Nanobody design against a penicillin-binding C-terminal domain-containing protein

Target, a penicillin-binding C-terminal domain-containing protein from a plant metagenome (possibly one domain of it): MILSEPRADFLEKGIVYLPFRVENMTILPLYAEIHGKDVTALRPKIGHLHVRVDGNAWSWIHAQTDPIYFSTLPPGVHQVSLELADAAHTVIETQTITLVVP

Starting nanobody, numbered sequentially along the chain: QVQLVESGGGLVQAGGSLRLSCAASGRTDSIYQMGWFRQAPGKERESVAAIYRIDGSTHYADSVKGRFTISRDNSKNTVYLQMNSLKPEDTAVYYCAANAADYSSGRNFAQYWGQGTQVTVSS

The predicted pose of the binder on its target:
Amino acid sequence: MILSEPRADFLEKGIVYLPFRVENMTILPLYAEIHGKDVTALRPKIGHLHVRVDGNAWSWIHAQTDPIYFSTLPPGVHQVSLELADAAHTVIETQTITLVVP
Amino acid sequence: QVQLVESGGGLVQAGGSLRLSCAASGRTDSIYQMGWFRQAPGKERESVAAIYRIDGSTHYADSVKGRFTISRDNSKNTVYLQMNSLKPEDTAVYYCAANAADYSSGRNFAQYWGQGTQVTVSS
Repeated sequence: MILSEPRADFLEKGIVYLPFRVENMTILPLYAEIHGKDVTALRPKIGHLHVRVDGNAWSWIHAQTDPIYFSTLPPGVHQVSLELADAAHTVIETQTITLVVP
Repeated sequence: QVQLVESGGGLVQAGGSLRLSCAASGRTDSIYQMGWFRQAPGKERESVAAIYRIDGSTHYADSVKGRFTISRDNSKNTVYLQMNSLKPEDTAVYYCAANAADYSSGRNFAQYWGQGTQVTVSS
């Protein structure tokens, strides 16, 4: 999983716009518990991201190739954690980035 | 098509313990994350603890780490929140929450919510 720089003009407004790329997996909204276990056998491998912000316990799914996009972060230092997962939600890779909202 | 029912709230003295339960019913097979949020009077709702249904991994808010433990039963349809070393600051309505994987949400949103259970910690 390769992250691009977040857009600084969006950070000035408390908005995260974070482009990303995954080379060994196709990002699609397909899940074993909904679409059947056979989705885990598909090739190229199907996956998605789990997104978590700061010290929050709760996460959400980003299952599009579009940049990660969310608002409204208050001014200050924030962390965004991204878990690359397969269609069974098995985490393959985790990256954490630090963002500053002016 | 999922219902969440909390139980186990009440009044407790500071330093005490409570155990909350949340029973999920309905079409629970698609649920990938369950957890607890809380809302104190005049404050925004905040996430407290979460558990992934498949692998049982857990996450906690920094304010409760080391004091609270989320767990589940063998069916994975009931989650528990063991709350130890309670402080007056833990006073809130506690909500059970759940997401199916095909529900796309952002920060601090959940697809399914319980009605809430009151926890009051007296000094």

All structures and binding changes here are predictions from a computational model, not measurements.

Step 1. S30N+Y32D, in CDR1, ranks worse than the starting design, which remains the baseline. N30 rests against target I34 as the serine does. Y32 lies against target I61 and H89, whereas D32 hydrogen bonds to H89, loses I61 and brings a negative charge close to target E33. Lost aromatic packing and charge repulsion are plausible costs.

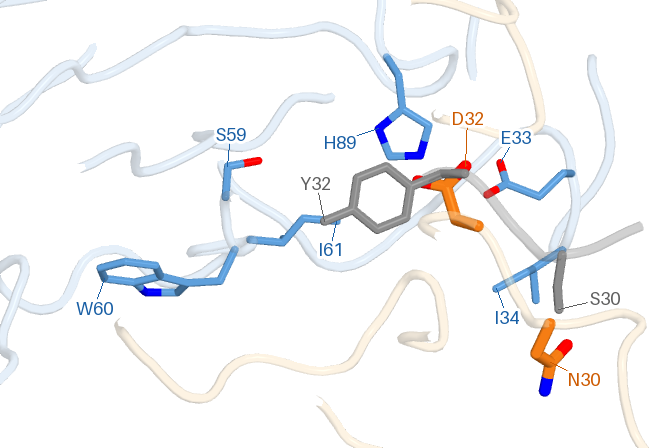
S30N+Y32D, with old side chains in gray, new ones in orange and target residues, including E33, I34, I61 and H89, in blue. In every panel, a dashed line is a polar contact in that particular model; only those that persist from model to model count as bonds in the text.

Step 2. A98S+A101I+F109Y, in CDR3, is predicted to bind far worse. In the baseline, A98 grazes target W58, A101 rests on target Y31, and the backbone of F109 hydrogen bonds to W58. The variant cannot be placed reliably on the target, so its contacts offer no explanation.

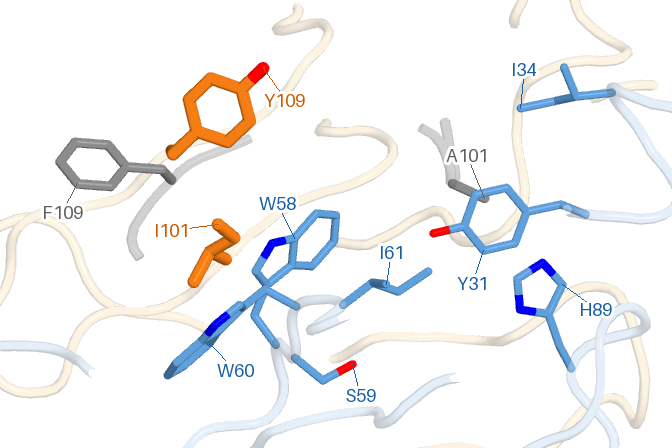
A101I+F109Y overlaid on the baseline pose, near target Y31, I34, W58 and W60.

Step 3. Y32H+Q33V underperforms in silico. In CDR1, H32 keeps the tyrosine's contacts with target I61 and H89. V33 still leans on target W58, but its nonpolar side chain cannot reproduce the glutamine's hydrogen bonds to the backbone and side chain of target S59. That loss may matter, although the smaller ring at binder position 32 could also contribute.

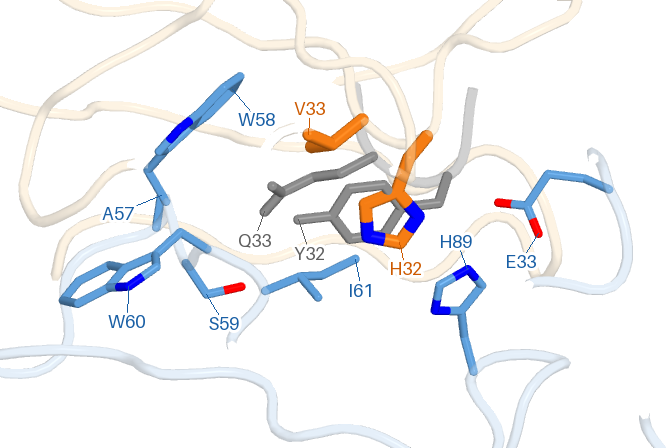
Y32H+Q33V beside target W58, S59, I61 and H89.

Step 4. With H59K+D102I, the modelled interaction gets weaker. H59 in CDR2 hydrogen bonds to target R52 and lies against R52 and A57. Lysine keeps the packing but replaces the bond with a positive charge beside the arginine, probably an unfavorable exchange. In CDR3, I102 gives up the aspartate's contacts with target Y31 and I34 and only brushes I61.

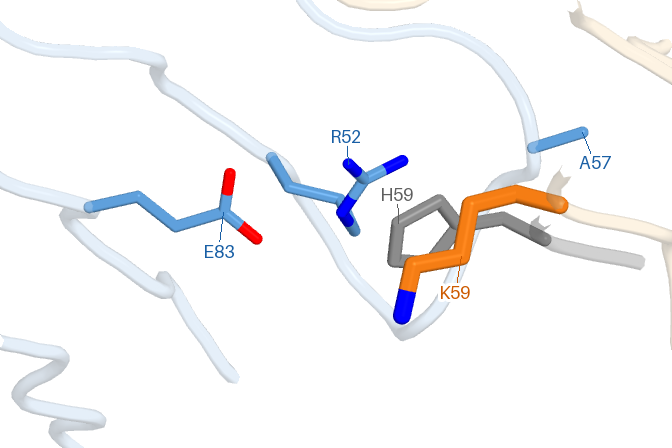
H59K with target R52, A57 and E83.

Step 5. I54T+S105G+G106D ranks about the same, and the baseline stays. Binder position 54, in CDR2, skims target A88 and H89 with either side chain. Positions 105 and 106, in CDR3, remain in marginal contact with target W60, and D106 also grazes target W58 and F70. Such light contacts fit the unchanged ranking.

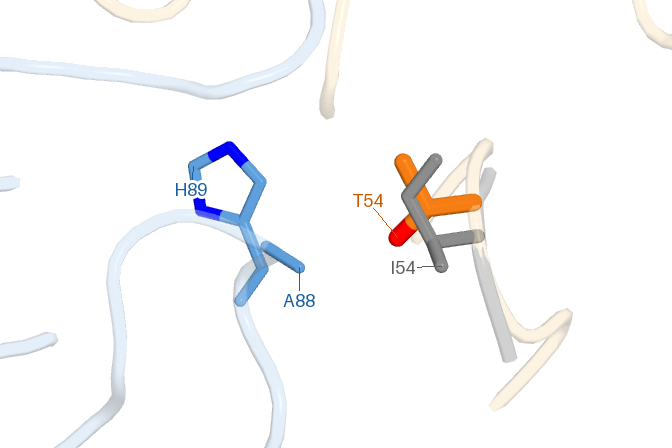
I54T next to target A88 and H89.

Step 6. H59L+D102P+R107L is predicted to bind worse. L59 keeps target A57 but loses both the hydrogen bond and the packing with R52, while P102 leaves target Y31 and I34. In CDR3, R107 lies along target V53, W60 and L73 and bonds to the T72 backbone; leucine makes only nonpolar contacts, with V53, W60 and F70. As in step 4, the losses at binder positions 59 and 102 may be responsible.

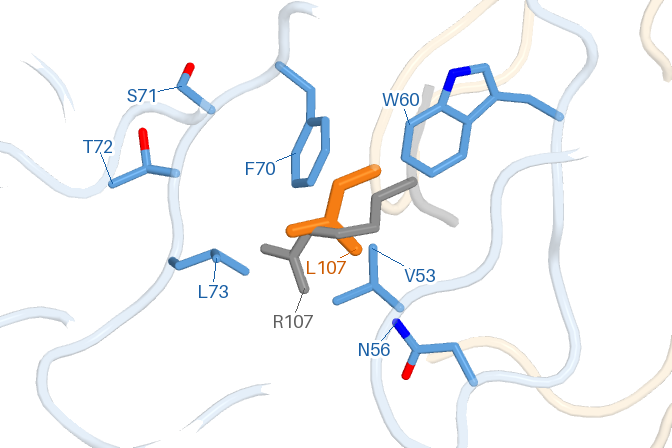
R107L among target V53, W60, F70, T72 and L73.

Step 7. S30T+G35S+S105M ranks far worse. In the baseline, S30 contacts target I34, while G35 and S105 lightly touch target W58 and W60, respectively. No dependable complex emerges for the variant, leaving the cause open. All three side chains grow, so crowding is one possibility.

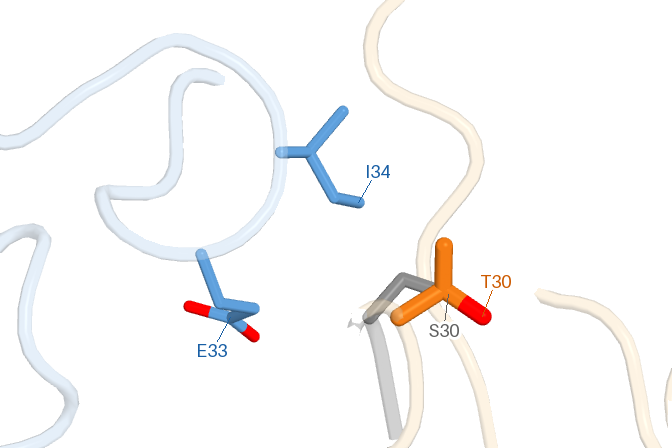
S30T overlaid on the baseline pose, with target E33 and I34.

Step 8. The CDR3 pair A101M+S105I underperforms in silico. M101 extends beyond the alanine's contact with target Y31 to reach E33, I34 and H89, and its backbone bonds to Y31. I105 stays at the fringe of target W60. Meanwhile, binder Y32 loses target H89, D102 loses target I34, and Y52 loses its bond to target R52. Methionine may be displacing its neighbors, but the contacts do not clearly explain the result.

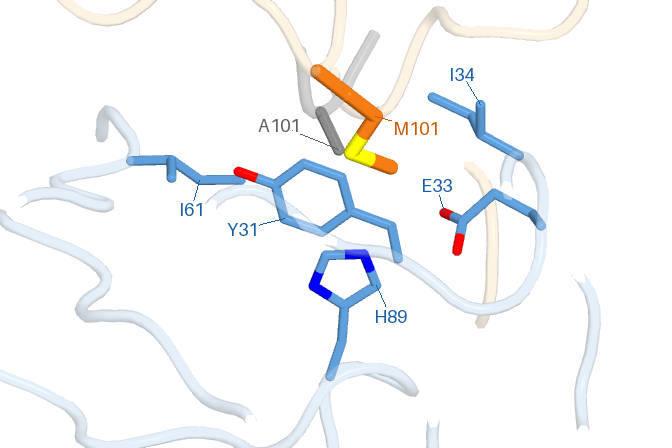
A101M with target Y31, E33, I34, I61 and H89.

Step 9. I54S+R107P ranks better and becomes the baseline. S54 is as peripheral to target A88 and H89 as the isoleucine. P107 gives up the arginine's bond to the target T72 backbone and sits against W60 and F70. A compact nonpolar ring suits these aromatic residues and may also stiffen CDR3, though its effect is not separated from that of I54S.

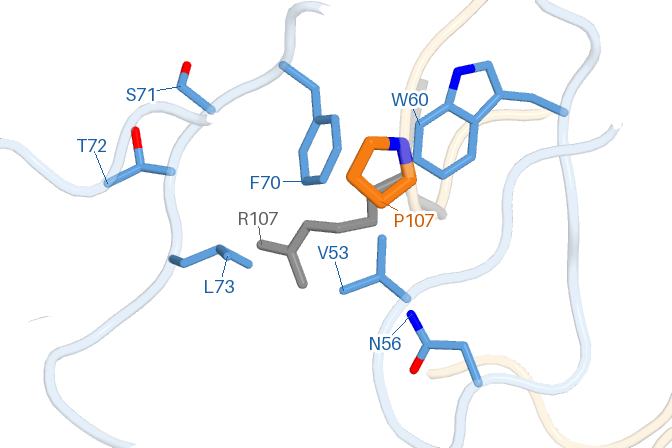
R107P among target V53, W60, F70, T72 and L73.

Step 10. Y52R+G106A leaves predicted binding about level and is not kept. Y52 in CDR2 hydrogen bonds to target R52 and S59. The new arginine instead contacts target H50 and forms a salt bridge with E83, but also lies near the target's own R52, so attraction and repulsion may cancel. A106, like the glycine, hardly reaches target W60.

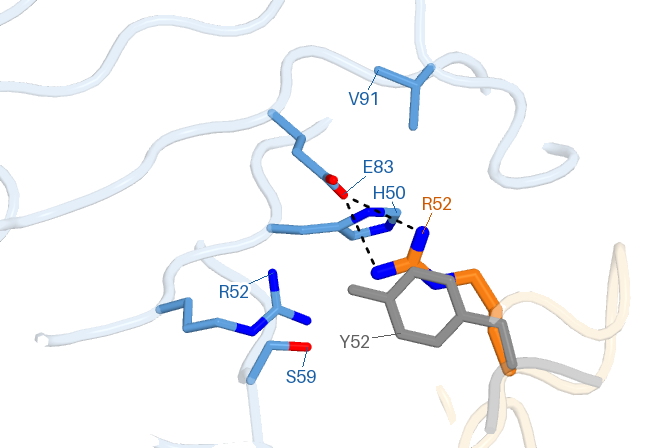
Y52R facing target H50, R52, S59 and E83.

Step 11. D55S+A101Y+F109G outperforms the baseline in silico and is carried forward. Where A101 reaches only target Y31, Y101 spreads across Y31, I34, I61 and H89 and hydrogen bonds to E33 and H89. An aromatic ring with a polar tip suits this mixed surface and is the likeliest contributor. S55 removes a negative charge from CDR2 and grazes target A88 and H89. G109 retains the backbone bond to target W58, which needs no side chain.

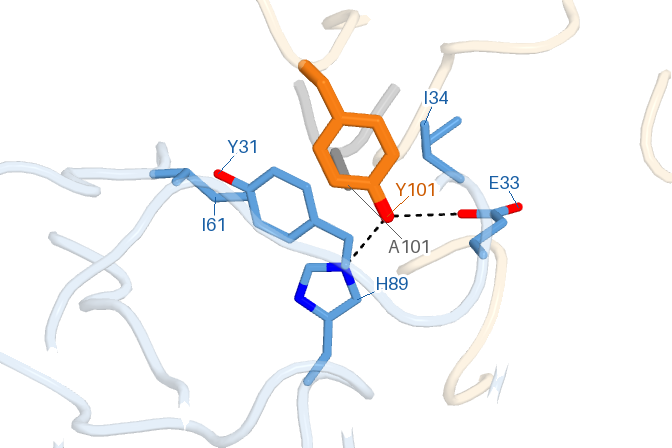
A101Y with target Y31, E33, I34, I61 and H89.

Step 12. The modelled interaction weakens with S54N+S55T. N54 keeps the serine's contact with target E33 and adds a hydrogen bond to the A88 backbone, while T55 presses more closely on target H89. These gains do not explain the decline. Larger polar groups in this CDR2 turn might carry a cost in strain or lost hydration.

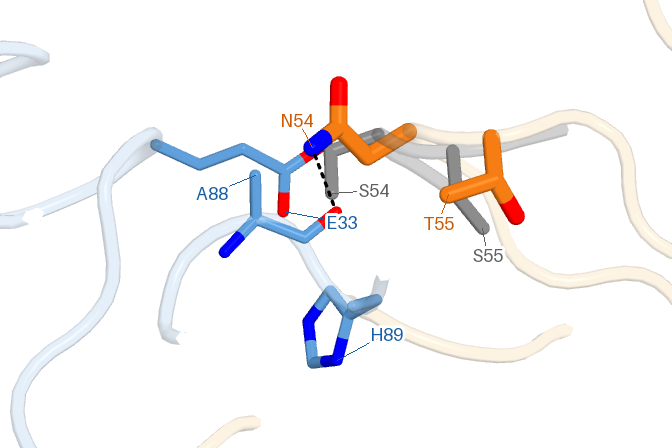
S54N+S55T beside target E33, A88 and H89.

Step 13. Y101V+S104A ranks worse. V101 holds on to target Y31 and I34 but loses I61 and the hydrogen bonds to E33 and H89. A salt bridge from binder R53 to target E33 also disappears. Since A104 gives up only a glancing contact with target W60, the shorter, nonpolar side chain at binder position 101 is the more likely cause.

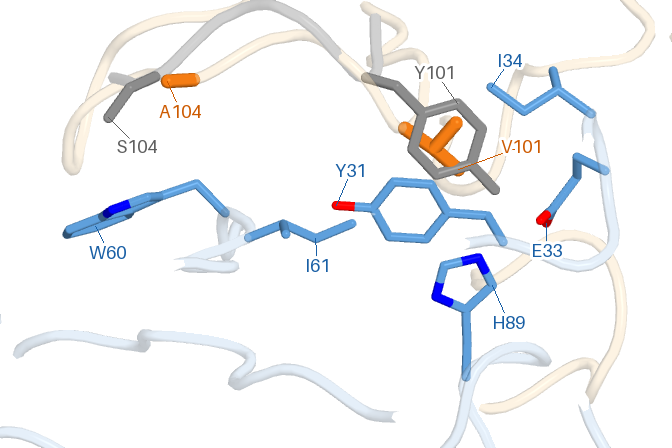
Y101V+S104A with target Y31, E33, I34, W60, I61 and H89.

Step 14. Y32H+S105P is predicted to bind far worse. H32 still touches target I61 but lacks the tyrosine's hydrogen bond to its backbone. P105 rests on target W60 without the backbone hydrogen bond that S105 makes there, and binder R53 again loses its salt bridge to target E33. Proline has no amide hydrogen and restricts loop shape, which may add to the cost of replacing Y32.

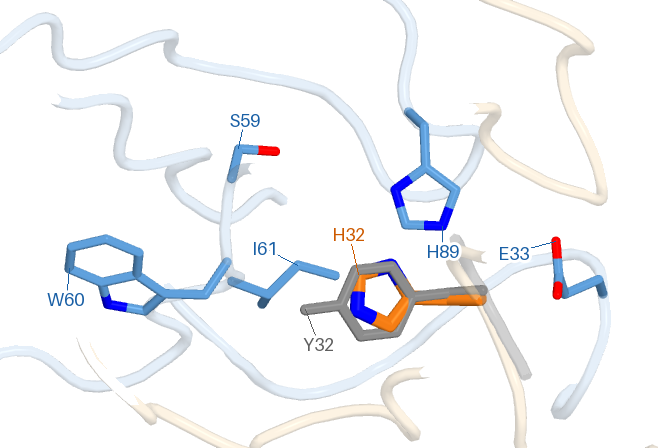
Y32H near target E33, W60, I61 and H89.

Step 15. S55D+Y101A+G109K underperforms in silico. D55 has no lasting target contact, and A101 retains only target Y31 from the tyrosine's broad patch. Binder Y32 also loses its bond to target I61, and R53 its salt bridge to target E33. K109 preserves the backbone bond to target W58, so the contacts point mainly to the missing tyrosine.

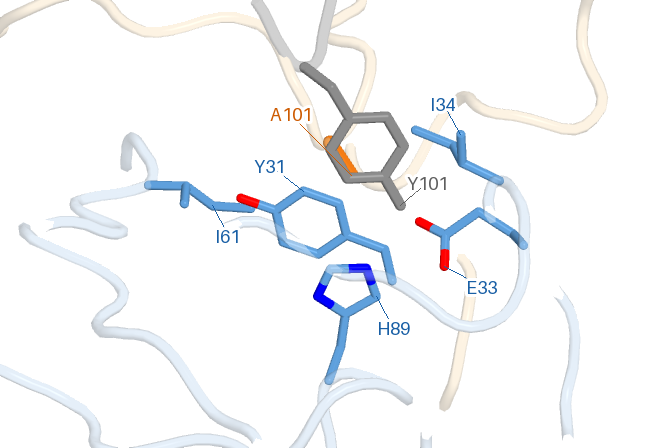
Y101A with target Y31, E33, I34, I61 and H89.

Step 16. With Y32E+Y101I+P107Y, the modelled interaction gets much weaker. E32 loses target I61 and, like the aspartate in step 1, places an acid near target E33. I101 touches target Y31, I34 and H89 but cannot make the tyrosine's hydrogen bonds. Y107 adds target T72 and L73 to the proline's contacts with V53, W60 and F70, while binder S105 loses its backbone bond to W60. Any benefit from the larger ring appears to be outweighed.

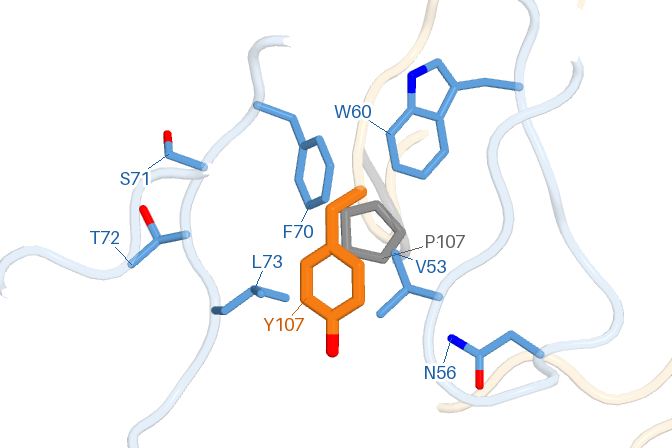
P107Y among target V53, W60, F70, T72 and L73.

Step 17. M34F+S55D+Y101A ranks worse. CDR1 position 34 scarcely meets target W58 with either side chain, and D55 makes no stable contact. A101 again keeps only target Y31, giving up E33, I34, I61 and H89. The resemblance to step 15 suggests that the shared S55D+Y101A pair is responsible.

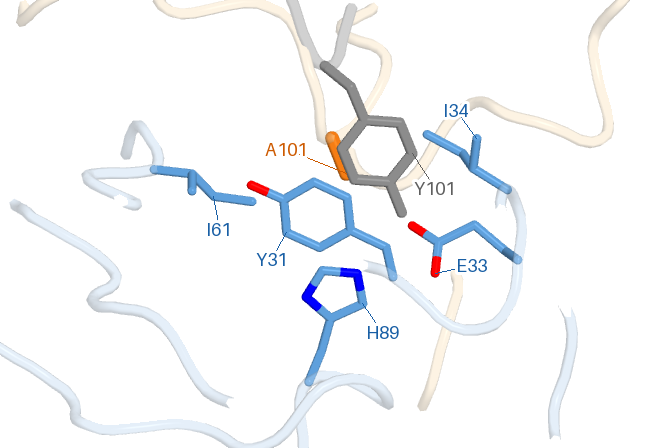
Y101A beside target Y31, E33, I34, I61 and H89.

Step 18. N99W+S104Y+N108D, in CDR3, is predicted to bind better and becomes the baseline. W99 contacts target W58 as the asparagine does, but offers a broad aromatic surface, while binder S47 and A97 lose their packing there. Y104 trades a faint contact with target W60 for a hydrogen bond to the Y69 backbone. N108 grazes target N56, and D108 has no steady partner. The new aromatic residues plausibly supply the gain, though neither is tested alone.

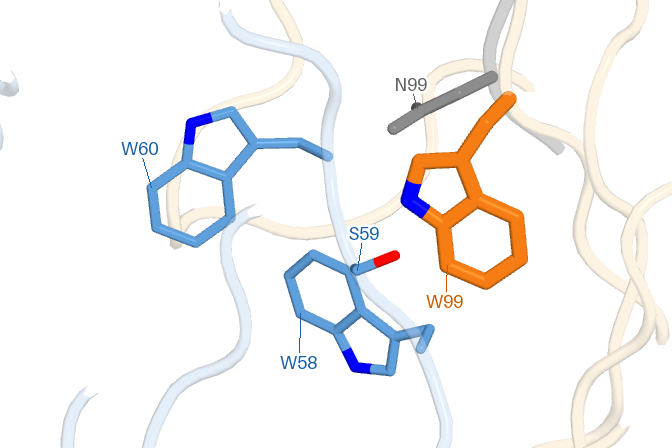
N99W with target W58, S59 and W60.

The best design overall comes from step 18. It carries I54S+D55S+N99W+A101Y+S104Y+R107P+N108D+F109G, ranks far better than the start and has a confidently predicted interface.

Final nanobody: QVQLVESGGGLVQAGGSLRLSCAASGRTDSIYQMGWFRQAPGKERESVAAIYRSSGSTHYADSVKGRFTISRDNSKNTVYLQMNSLKPEDTAVYYCAAWAYDYYSGPDGAQYWGQGTQVTVSS

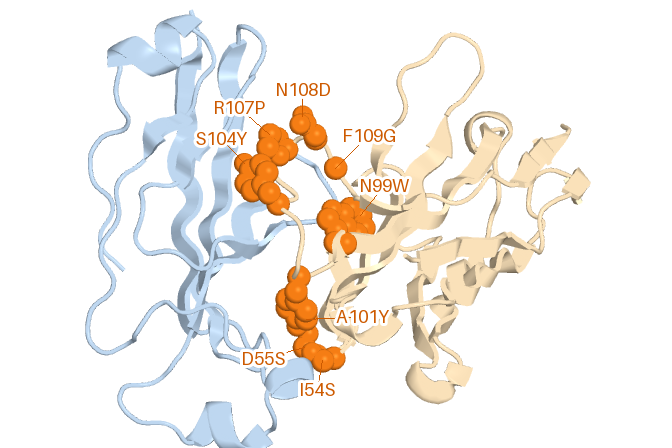
The whole final complex, with the target in pale blue, the binder in pale orange and side chains that differ from the start as orange spheres.

The predictions favor a binder that covers the target's aromatic surfaces and hydrogen bonds along their edges. Because every step combines mutations, preferences at single positions are inferences. Target W58 is surrounded by binder Q33, F37, A50 and W99, and target W60 and F70 appear well served by a compact proline at 107. The patch of target Y31, E33, I34, I61 and H89 favors tyrosine at binder position 101, supported by Y32 against I61. Polar anchors complete the interface: binder Q33 and Y52 bond to target S59, H59 to target R52, S54 to target E33, and S47 and Y104 to the target backbone at A57 and Y69, respectively. Serines suit binder positions 54 and 55, and glycine suffices at 109.

The predictions disfavor designs that replace binder Y32, with acids there facing the like charge of target E33, or that put lysine or leucine at binder position 59, losing the bond to target R52. They also count against aliphatic replacements for Y101, larger polar residues at 54 and 55 together, and possibly proline at 105. Extra contacts alone do not ensure better predicted binding, so added bulk is best judged alongside what neighboring residues lose.